# Designing a minibinder against a 4Fe-4S ferredoxin-type protein

The target is a Chloroflexota protein containing a 4Fe-4S ferredoxin-type domain, and the binder has 74 residues.

Target sequence: MTLAVPANRRAMLDRMTGQYSRDIIVDATRCSACMKCVEACKVAIAHEHPTREPVARITIKPAASEGSLHLPLLCRNCAEAPCVVACMTACRIRDGSGWVTTDYSRCVGCWMCVMTCPFGAIEAVHEEGLARKCDGCTSYDIPPCVAVCEPGALQVASYGNFAHERRQRFGARARSTSLPG

Starting binder: QYIPLSKKEFKELKEKFEDELLKNGKKPEELLKPRRKNGYEVIPQIVELEGEKYLVVVAFDEDGKILFNIFKKQ

Modelled complex:
Amino acid sequence: MTLAVPANRRAMLDRMTGQYSRDIIVDATRCSACMKCVEACKVAIAHEHPTREPVARITIKPAASEGSLHLPLLCRNCAEAPCVVACMTACRIRDGSGWVTTDYSRCVGCWMCVMTCPFGAIEAVHEEGLARKCDGCTSYDIPPCVAVCEPGALQVASYGNFAHERRQRFGARARSTSLPG
Amino acid sequence: QYIPLSKKEFKELKEKFEDELLKNGKKPEELLKPRRKNGYEVIPQIVELEGEKYLVVVAFDEDGKILFNIFKKQ
């Protein structure tokens, strides 16, 4: 193997889920609002839908003041997805990759998924009569938005593995900082 | 000035890069600063293939499979 590759890390993935999930994890503390993820998403969408101006499926809510966080807002691939529950035609489908995707031929434009998404991540496209959402870019190994995020604010992981690793780090830190006696 | 490939371009070029990644003798033109990810390190690098330069972002998943994306120069 001749390209520089990262060290293979044995993770605790199988201890949490039993299968790899392609969730996009957000660490807003790393976000610099550079907008590269928005631009990469737009280009990727333009490849698939060249007939209209692309609208990115990720937005950055800028920090309200110095010292507060920029917030990447995007589909979180919810485990109990409100958009799936709300869809009366069952057009929102969790596919084999684990991402909630859409059969747009079944969408009737009722906007229930737009109204129920807690992250505002679903676009009502009135001229098409459709509600469009991020498909997770599962045709790539790494979504373009994640790949261009130099600070590492966007990451590919499972929520279970992320939470498990955080708990292990917190446990080690808490033990080292516990008061005597 | 590197932009994402289309899904079709990525599938086609991934096959070529998988062959080149698994062979000895090919080296990147430039390594960029590695990024830490949850359980994975990500290494962006500039790679030349067939006279063209690409930005290749490489990681391993937890099973040891190489994951990457490829961006072309505009």

The target's site includes a helix bearing Val43 and His47, a loop from Asp135 to Pro143, a short helix around Ala147 and a strand around Gln155. All structures and binding effects here are computed, and none has been tested experimentally.

Each design is made from, and compared with, the best so far, called the parent. Replaced residues belong to the binder, and the residues they touch belong to the target.

## Lys37Met

Lys37, on the binder's third strand, packs against Gln155. What happens with methionine there?

Result: The design is predicted to bind more tightly and becomes the parent. Met37 still meets Gln155, perhaps offering similar packing without a charge to desolvate. Elsewhere, binder Phe10 gains contact with target Ser139, and binder Ile43 leaves target Pro6.

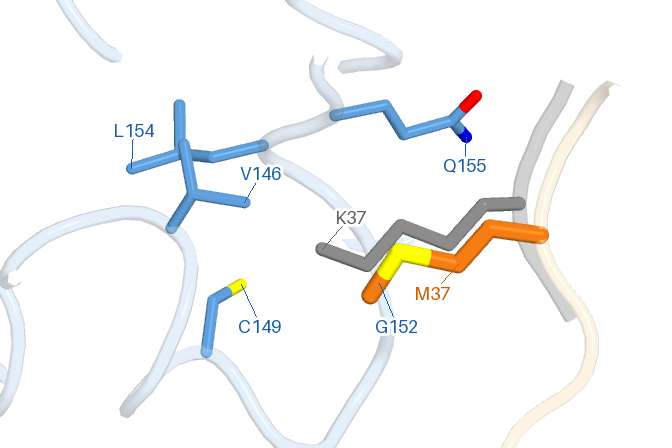
Lys37Met near target Gln155 and Gly152, with the old side chain gray, the new one orange and target residues blue. These views use one predicted model apiece and draw its polar contacts as dashes; the text goes by what most predictions agree on, which may be fewer bonds.

## Ser6Ala + Phe10Val + Phe60Leu + Lys72Arg

Ser6 hydrogen-bonds through its backbone to His47, which Lys72 grazes. Phe10 rests on Ser139, Tyr140 and Asp141, while Phe60 has no lasting partner. How does replacing all four fare?

Result: It scores far below the parent, with no reliable pose. Shrinking Phe10 may remove important packing, though any of the replacements could contribute.

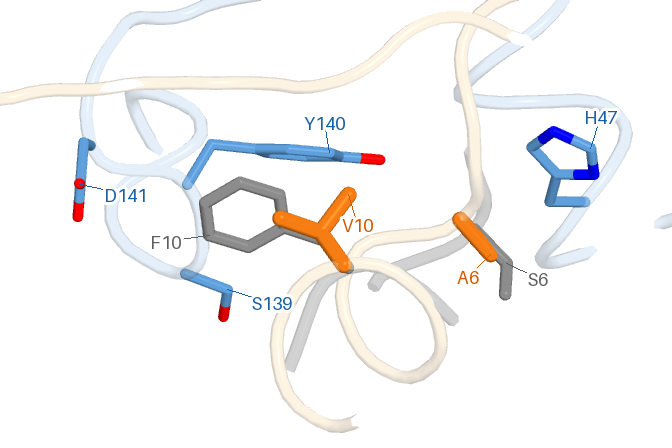
Phe10Val and Ser6Ala overlaid on the parent's pose, near target His47 and Tyr140.

## Asp61Asn

Asp61, on the fifth strand, makes no steady contact with the target. Does removing its charge matter?

Result: This is expected to be a much stronger binder, and it is carried forward. Asn61 also lacks a steady partner, but the pose shifts and binder Phe10 leaves target Ser139. The contacts do not explain the gain.

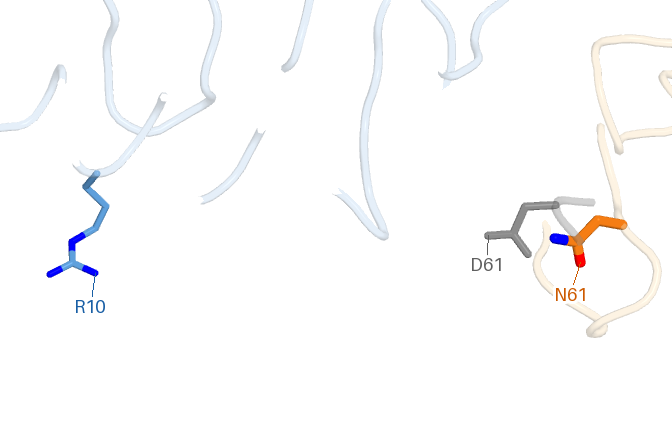
Asp61Asn with target Arg10.

## Ile3Val + Phe10Trp + Lys14Glu + Asn38Phe

Ile3 touches Val43, Phe10 lies against Tyr140 and Asp141, and Lys14 forms a salt bridge with Asp141. Asn38 has a backbone hydrogen bond to Gln155 and contacts Ala157 and Asn161. What follows from changing them together?

Result: The set is predicted to impair binding severely, and no dependable pose emerges. Glu14 could repel Asp141, and the larger rings could crowd the interface, but these effects cannot be separated.

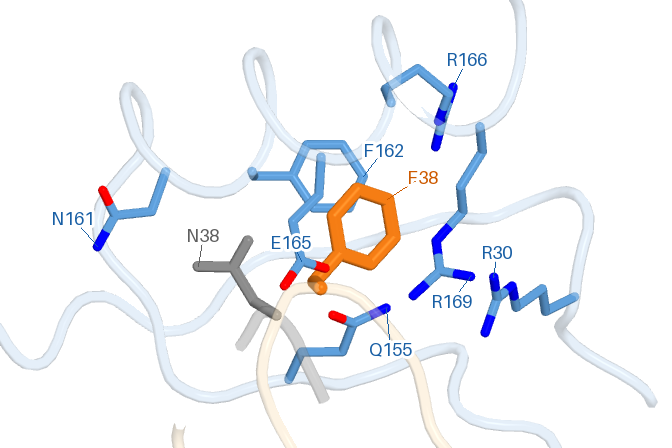
Asn38Phe overlaid on the parent's pose, near target Gln155, Asn161 and Glu165.

## Phe10Met

From the first helix, Phe10 presses against Tyr140 and Asp141. How does a flexible hydrophobic side chain compare?

Result: The design is far inferior by the score and has no convincing pose. This loop probably needs phenylalanine's flat, rigid shape as well as its hydrophobicity.

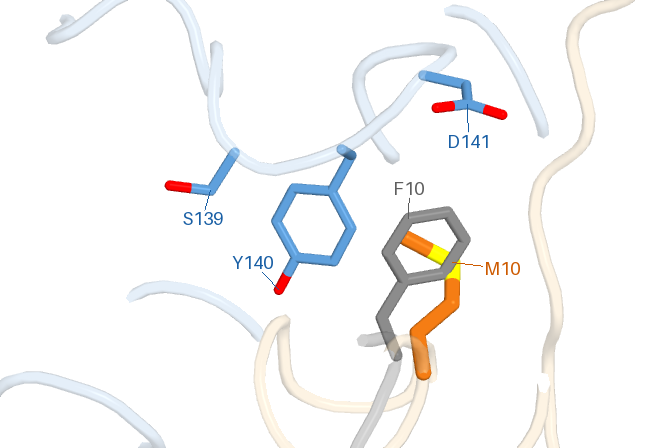
Phe10Met overlaid on the parent's pose, beside target Ser139, Tyr140 and Asp141.

## Ile3Val + Leu31Glu + Arg36Thr + Phe60Lys

Ile3 contacts Val43, and Arg36 brushes Arg30 and Gln155. Leu31 and Phe60 have no consistent partners. What do these four strand replacements do?

Result: Together they are predicted to improve binding, giving a new parent. Val3 keeps Val43, Thr36 only grazes Arg30, and Glu31 and Lys60 make no steady contact. Less repulsion from target Arg30 or less exposed hydrophobic surface might help, but no single replacement can be credited.

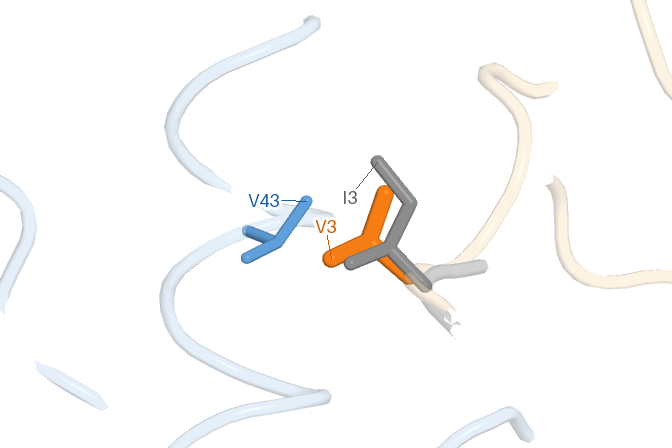
Ile3Val beside target Val43.

## Val3Ala

Val3, on the first strand, sits against Val43. What if it shrinks to alanine?

Result: The design scores about level with the parent, which stays. Ala3 hardly reaches Val43, suggesting that this packing contributes little.

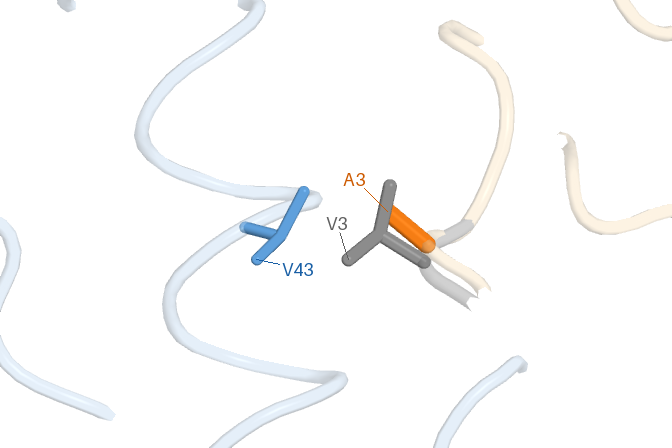
Val3Ala beside target Val43.

## Lys7Pro + Asn38Asp + Leu67Ile + Phe71Lys

Lys7 forms a salt bridge with Asp135 and lies along Ser139 and Tyr140. Asn38 hydrogen-bonds to Gln155 and Val156. Leu67 covers Asp141 and Ile142, and Phe71 covers Pro144, Ala147 and Val148. How does this combination perform?

Result: It is predicted to bind much more weakly, and its placement is uncertain. Plausible causes include losing the salt bridge, putting proline in a helix and bringing a charge to a nonpolar patch.

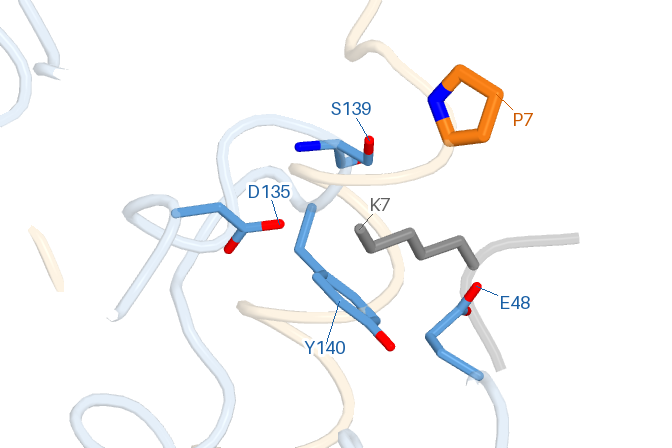
Lys7Pro overlaid on the parent's pose, near target Glu48, Asp135 and Tyr140.

## Val3Lys

Val3 makes a nonpolar contact with Val43. What does a long, charged side chain do here?

Result: A much weaker binder is expected. Lys3 finds no lasting partner, and binder Met37 loses target Val156. Since alanine is tolerated, lysine's charge or length is a likelier cause than lost packing.

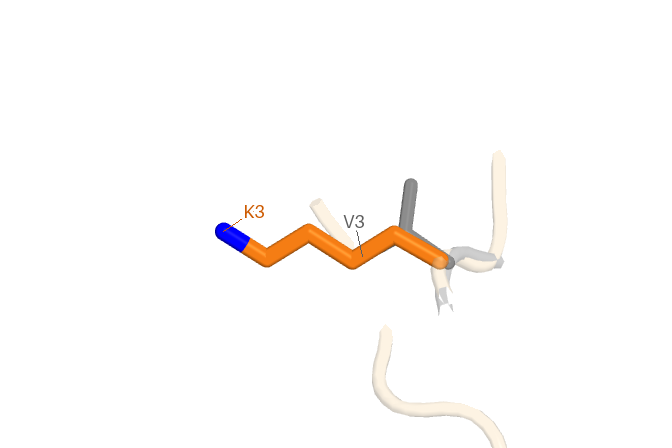
Val3Lys, with the parent overlaid on the new pose and no target residue close enough to draw.

## Ser6Val + Ala59Lys + Phe68Lys + Asn69Asp

Ser6 meets His47, and Ala59 lightly touches Ile142. Phe68 hydrogen-bonds through its backbone to Asp141 and Ile142, while Asn69 bonds to Ile142's backbone. What comes of replacing them all?

Result: The design scores far below the parent and adopts a different pose. Lys68 forms a salt bridge with Glu48 and touches Tyr140, Val6 skims Ala147 and Val148, and Lys59 and Asp69 lack steady partners. The new salt bridge apparently cannot offset the lost hydrogen bonds.

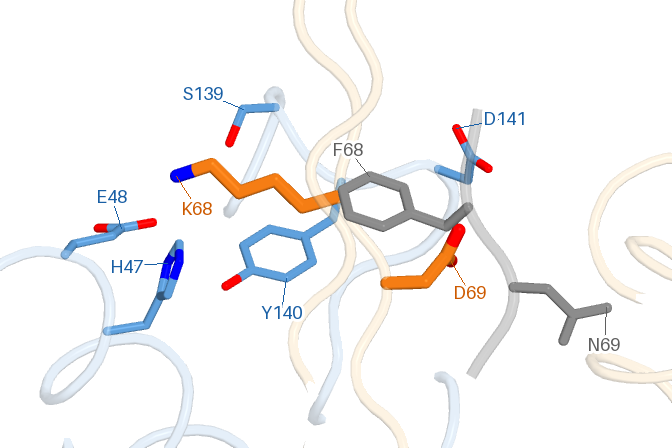
Phe68Lys and Asn69Asp near target Glu48, Tyr140 and Asp141, with the parent overlaid on the new pose.

## Leu5Met

Leu5, in a loop, hydrogen-bonds to Tyr140 through its backbone. Does its side chain matter?

Result: Predicted binding is essentially unchanged, and the parent stays. Met5 keeps the bond, as one would expect of a backbone interaction.

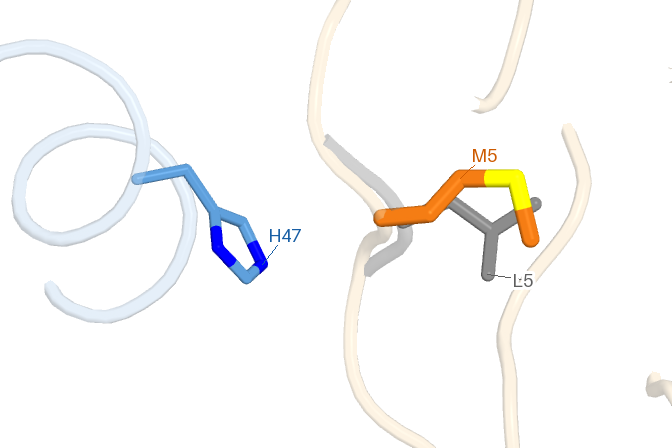
Leu5Met near target His47.

## Pro4Val + Val57Met + Leu67Arg + Phe68Asn

Pro4 nestles against Ala40, Val43 and Pro144, with a backbone hydrogen bond to His47. Val57 touches Ala147, and Leu67 and Phe68 engage Asp141 and Ile142. What is their combined replacement worth?

Result: Binding is predicted to be much weaker, and the binder moves to another surface. Val4 meets Val85, Ala86 and Thr116; Met57 meets Met88, Cys110 and Met112; Arg67 meets Thr89; and Asn68 grazes Met88. Altering several anchors at once probably spoils the original fit.

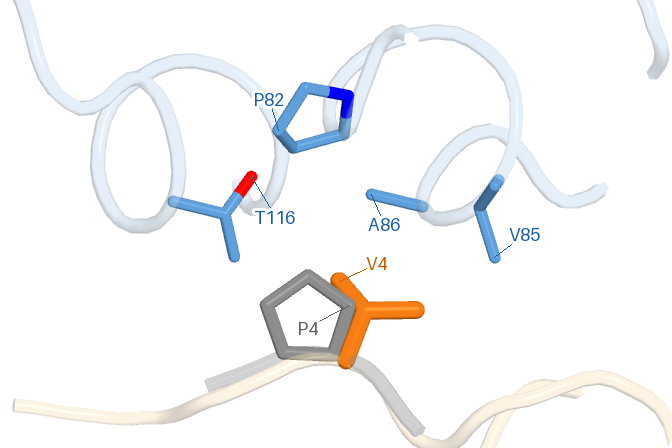
Pro4Val near target Val85, Ala86 and Thr116, with the parent overlaid on the new pose.

## Val3Leu

Val3 leans on Val43. How does the larger leucine compare?

Result: The two designs score about the same, so valine remains. Leu3 also packs against Val43, consistent with a position that accepts several aliphatic sizes.

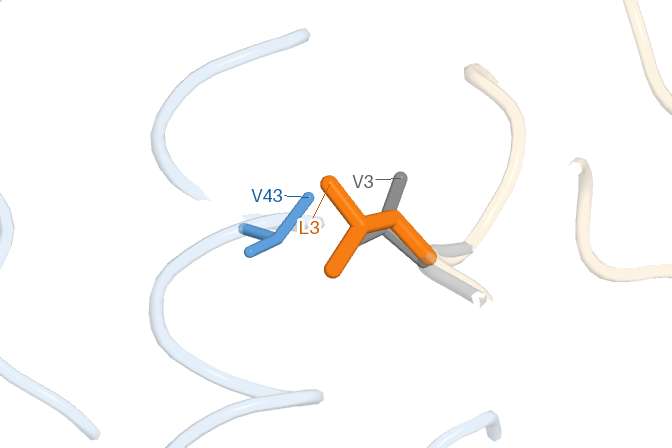
Val3Leu beside target Val43.

## Ala59Val

Ala59, on the fifth strand, only just reaches Ile142. What does extra bulk do?

Result: The replacement is predicted to impair binding. Val59 does pack against Ile142, but binder Arg35 trades hydrogen bonds to the backbones of target Val146 and Ala147 for one to Glu150's backbone. Binder Met37 slides from target Gln155 to Gly152. The added bulk seems to displace more useful contacts.

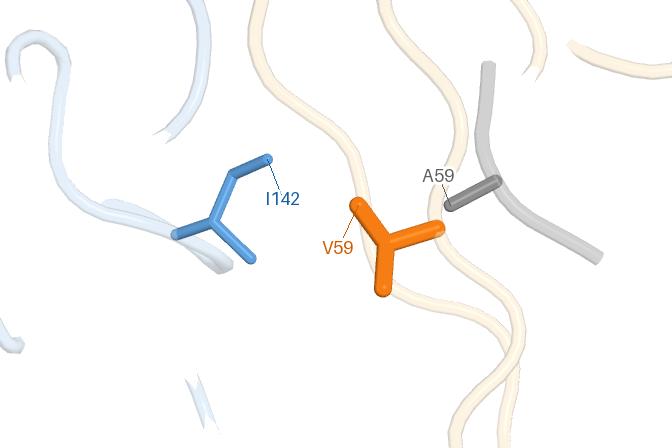
Ala59Val beside target Ile142.

## Leu67Tyr

Leu67, on the sixth strand, lies across Asp141 and Ile142. What happens with an aromatic ring instead?

Result: By the score, the design is far inferior. Tyr67 touches Asp141 but not Ile142. Binder Phe68 loses its backbone bond to Ile142, and binder Lys14 stops packing against Asp141. The ring may hold the strand away from the target loop.

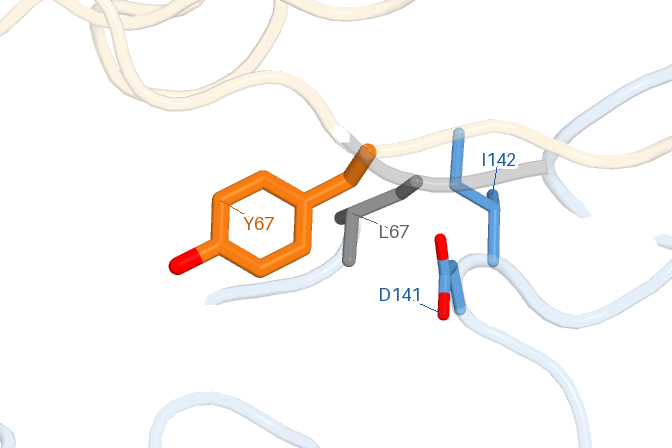
Leu67Tyr beside target Asp141 and Ile142.

## Leu5Met + Phe10Val + Leu67Gln + Phe71Trp

Leu5 bonds to Tyr140, while Phe10 and Leu67 pack along the Tyr140 to Ile142 stretch. Phe71 rests on Pro144, Ala147 and Val148. How do these replacements fare together?

Result: The design is expected to be a far weaker binder and yields no trustworthy pose. Leu5Met is neutral alone, so suspicion falls on the other three, which all reshape packing surfaces.

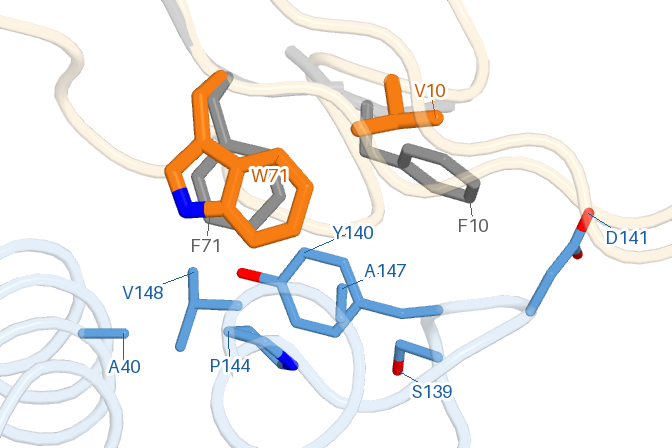
Phe71Trp and Phe10Val overlaid on the parent's pose, near target Tyr140, Pro144 and Val148.

## Asn69Trp

Asn69, on the sixth strand, hydrogen-bonds to the backbone of Ile142. What does tryptophan do in its place?

Result: It scores far below the parent, and no clear pose is found. The bulky ring probably cannot reproduce the amide's bond and may crowd the loop.

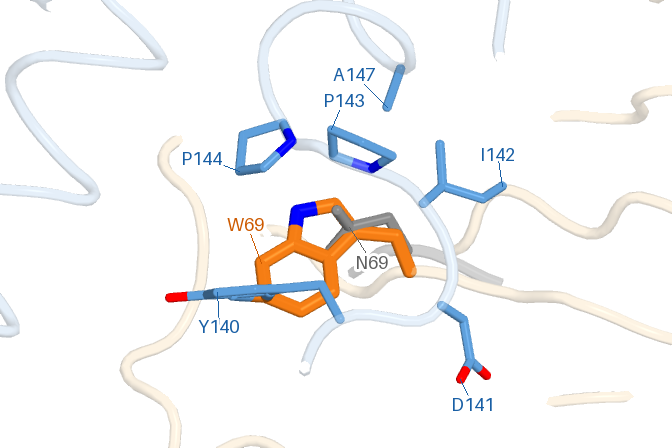
Asn69Trp overlaid on the parent's pose, near target Ile142, Pro143 and Pro144.

## What the target wants

The best design combines Lys37Met, Asp61Asn and Ile3Val + Leu31Glu + Arg36Thr + Phe60Lys. It is predicted to bind much more tightly than the start, with a confidently modeled interface.

Final binder: QYVPLSKKEFKELKEKFEDELLKNGKKPEEELKPRTMNGYEVIPQIVELEGEKYLVVVAKNEDGKILFNIFKKQ

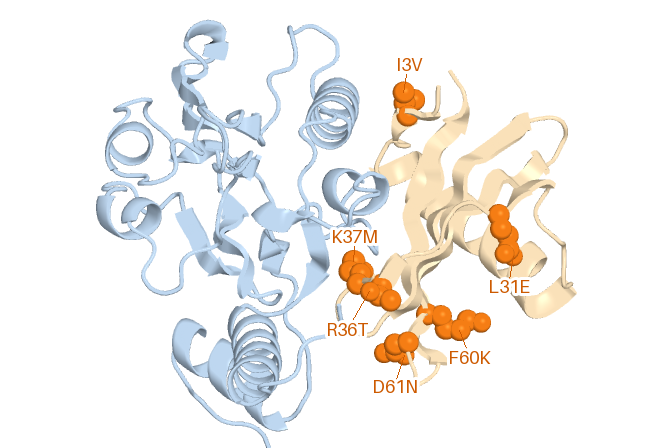
The final complex, with the target pale blue, the binder pale orange and side chains that differ from the start as orange spheres.

The predictions favor a close fit to the target's Tyr140 to Ile142 loop. Single replacements support the binder's Phe10 for flat packing, Leu67 for aliphatic packing and Asn69 for a compact hydrogen-bonding group. Binder Lys7 and Lys14 pair with target Asp135 and Asp141, binder Pro4, Val57 and Phe71 cover nonpolar patches, and binder Arg35, Asn38 and Phe68 supply hydrogen bonds, although none of these is tested alone.

Elsewhere on the binder, the predictions favor methionine over lysine at 37, asparagine over aspartate at 61, small alanine at 59 and an aliphatic residue at 3. They argue against lysine at 3, methionine at 10, large rings at 67 or 69, and added bulk that disturbs existing hydrogen bonds to the target's backbone.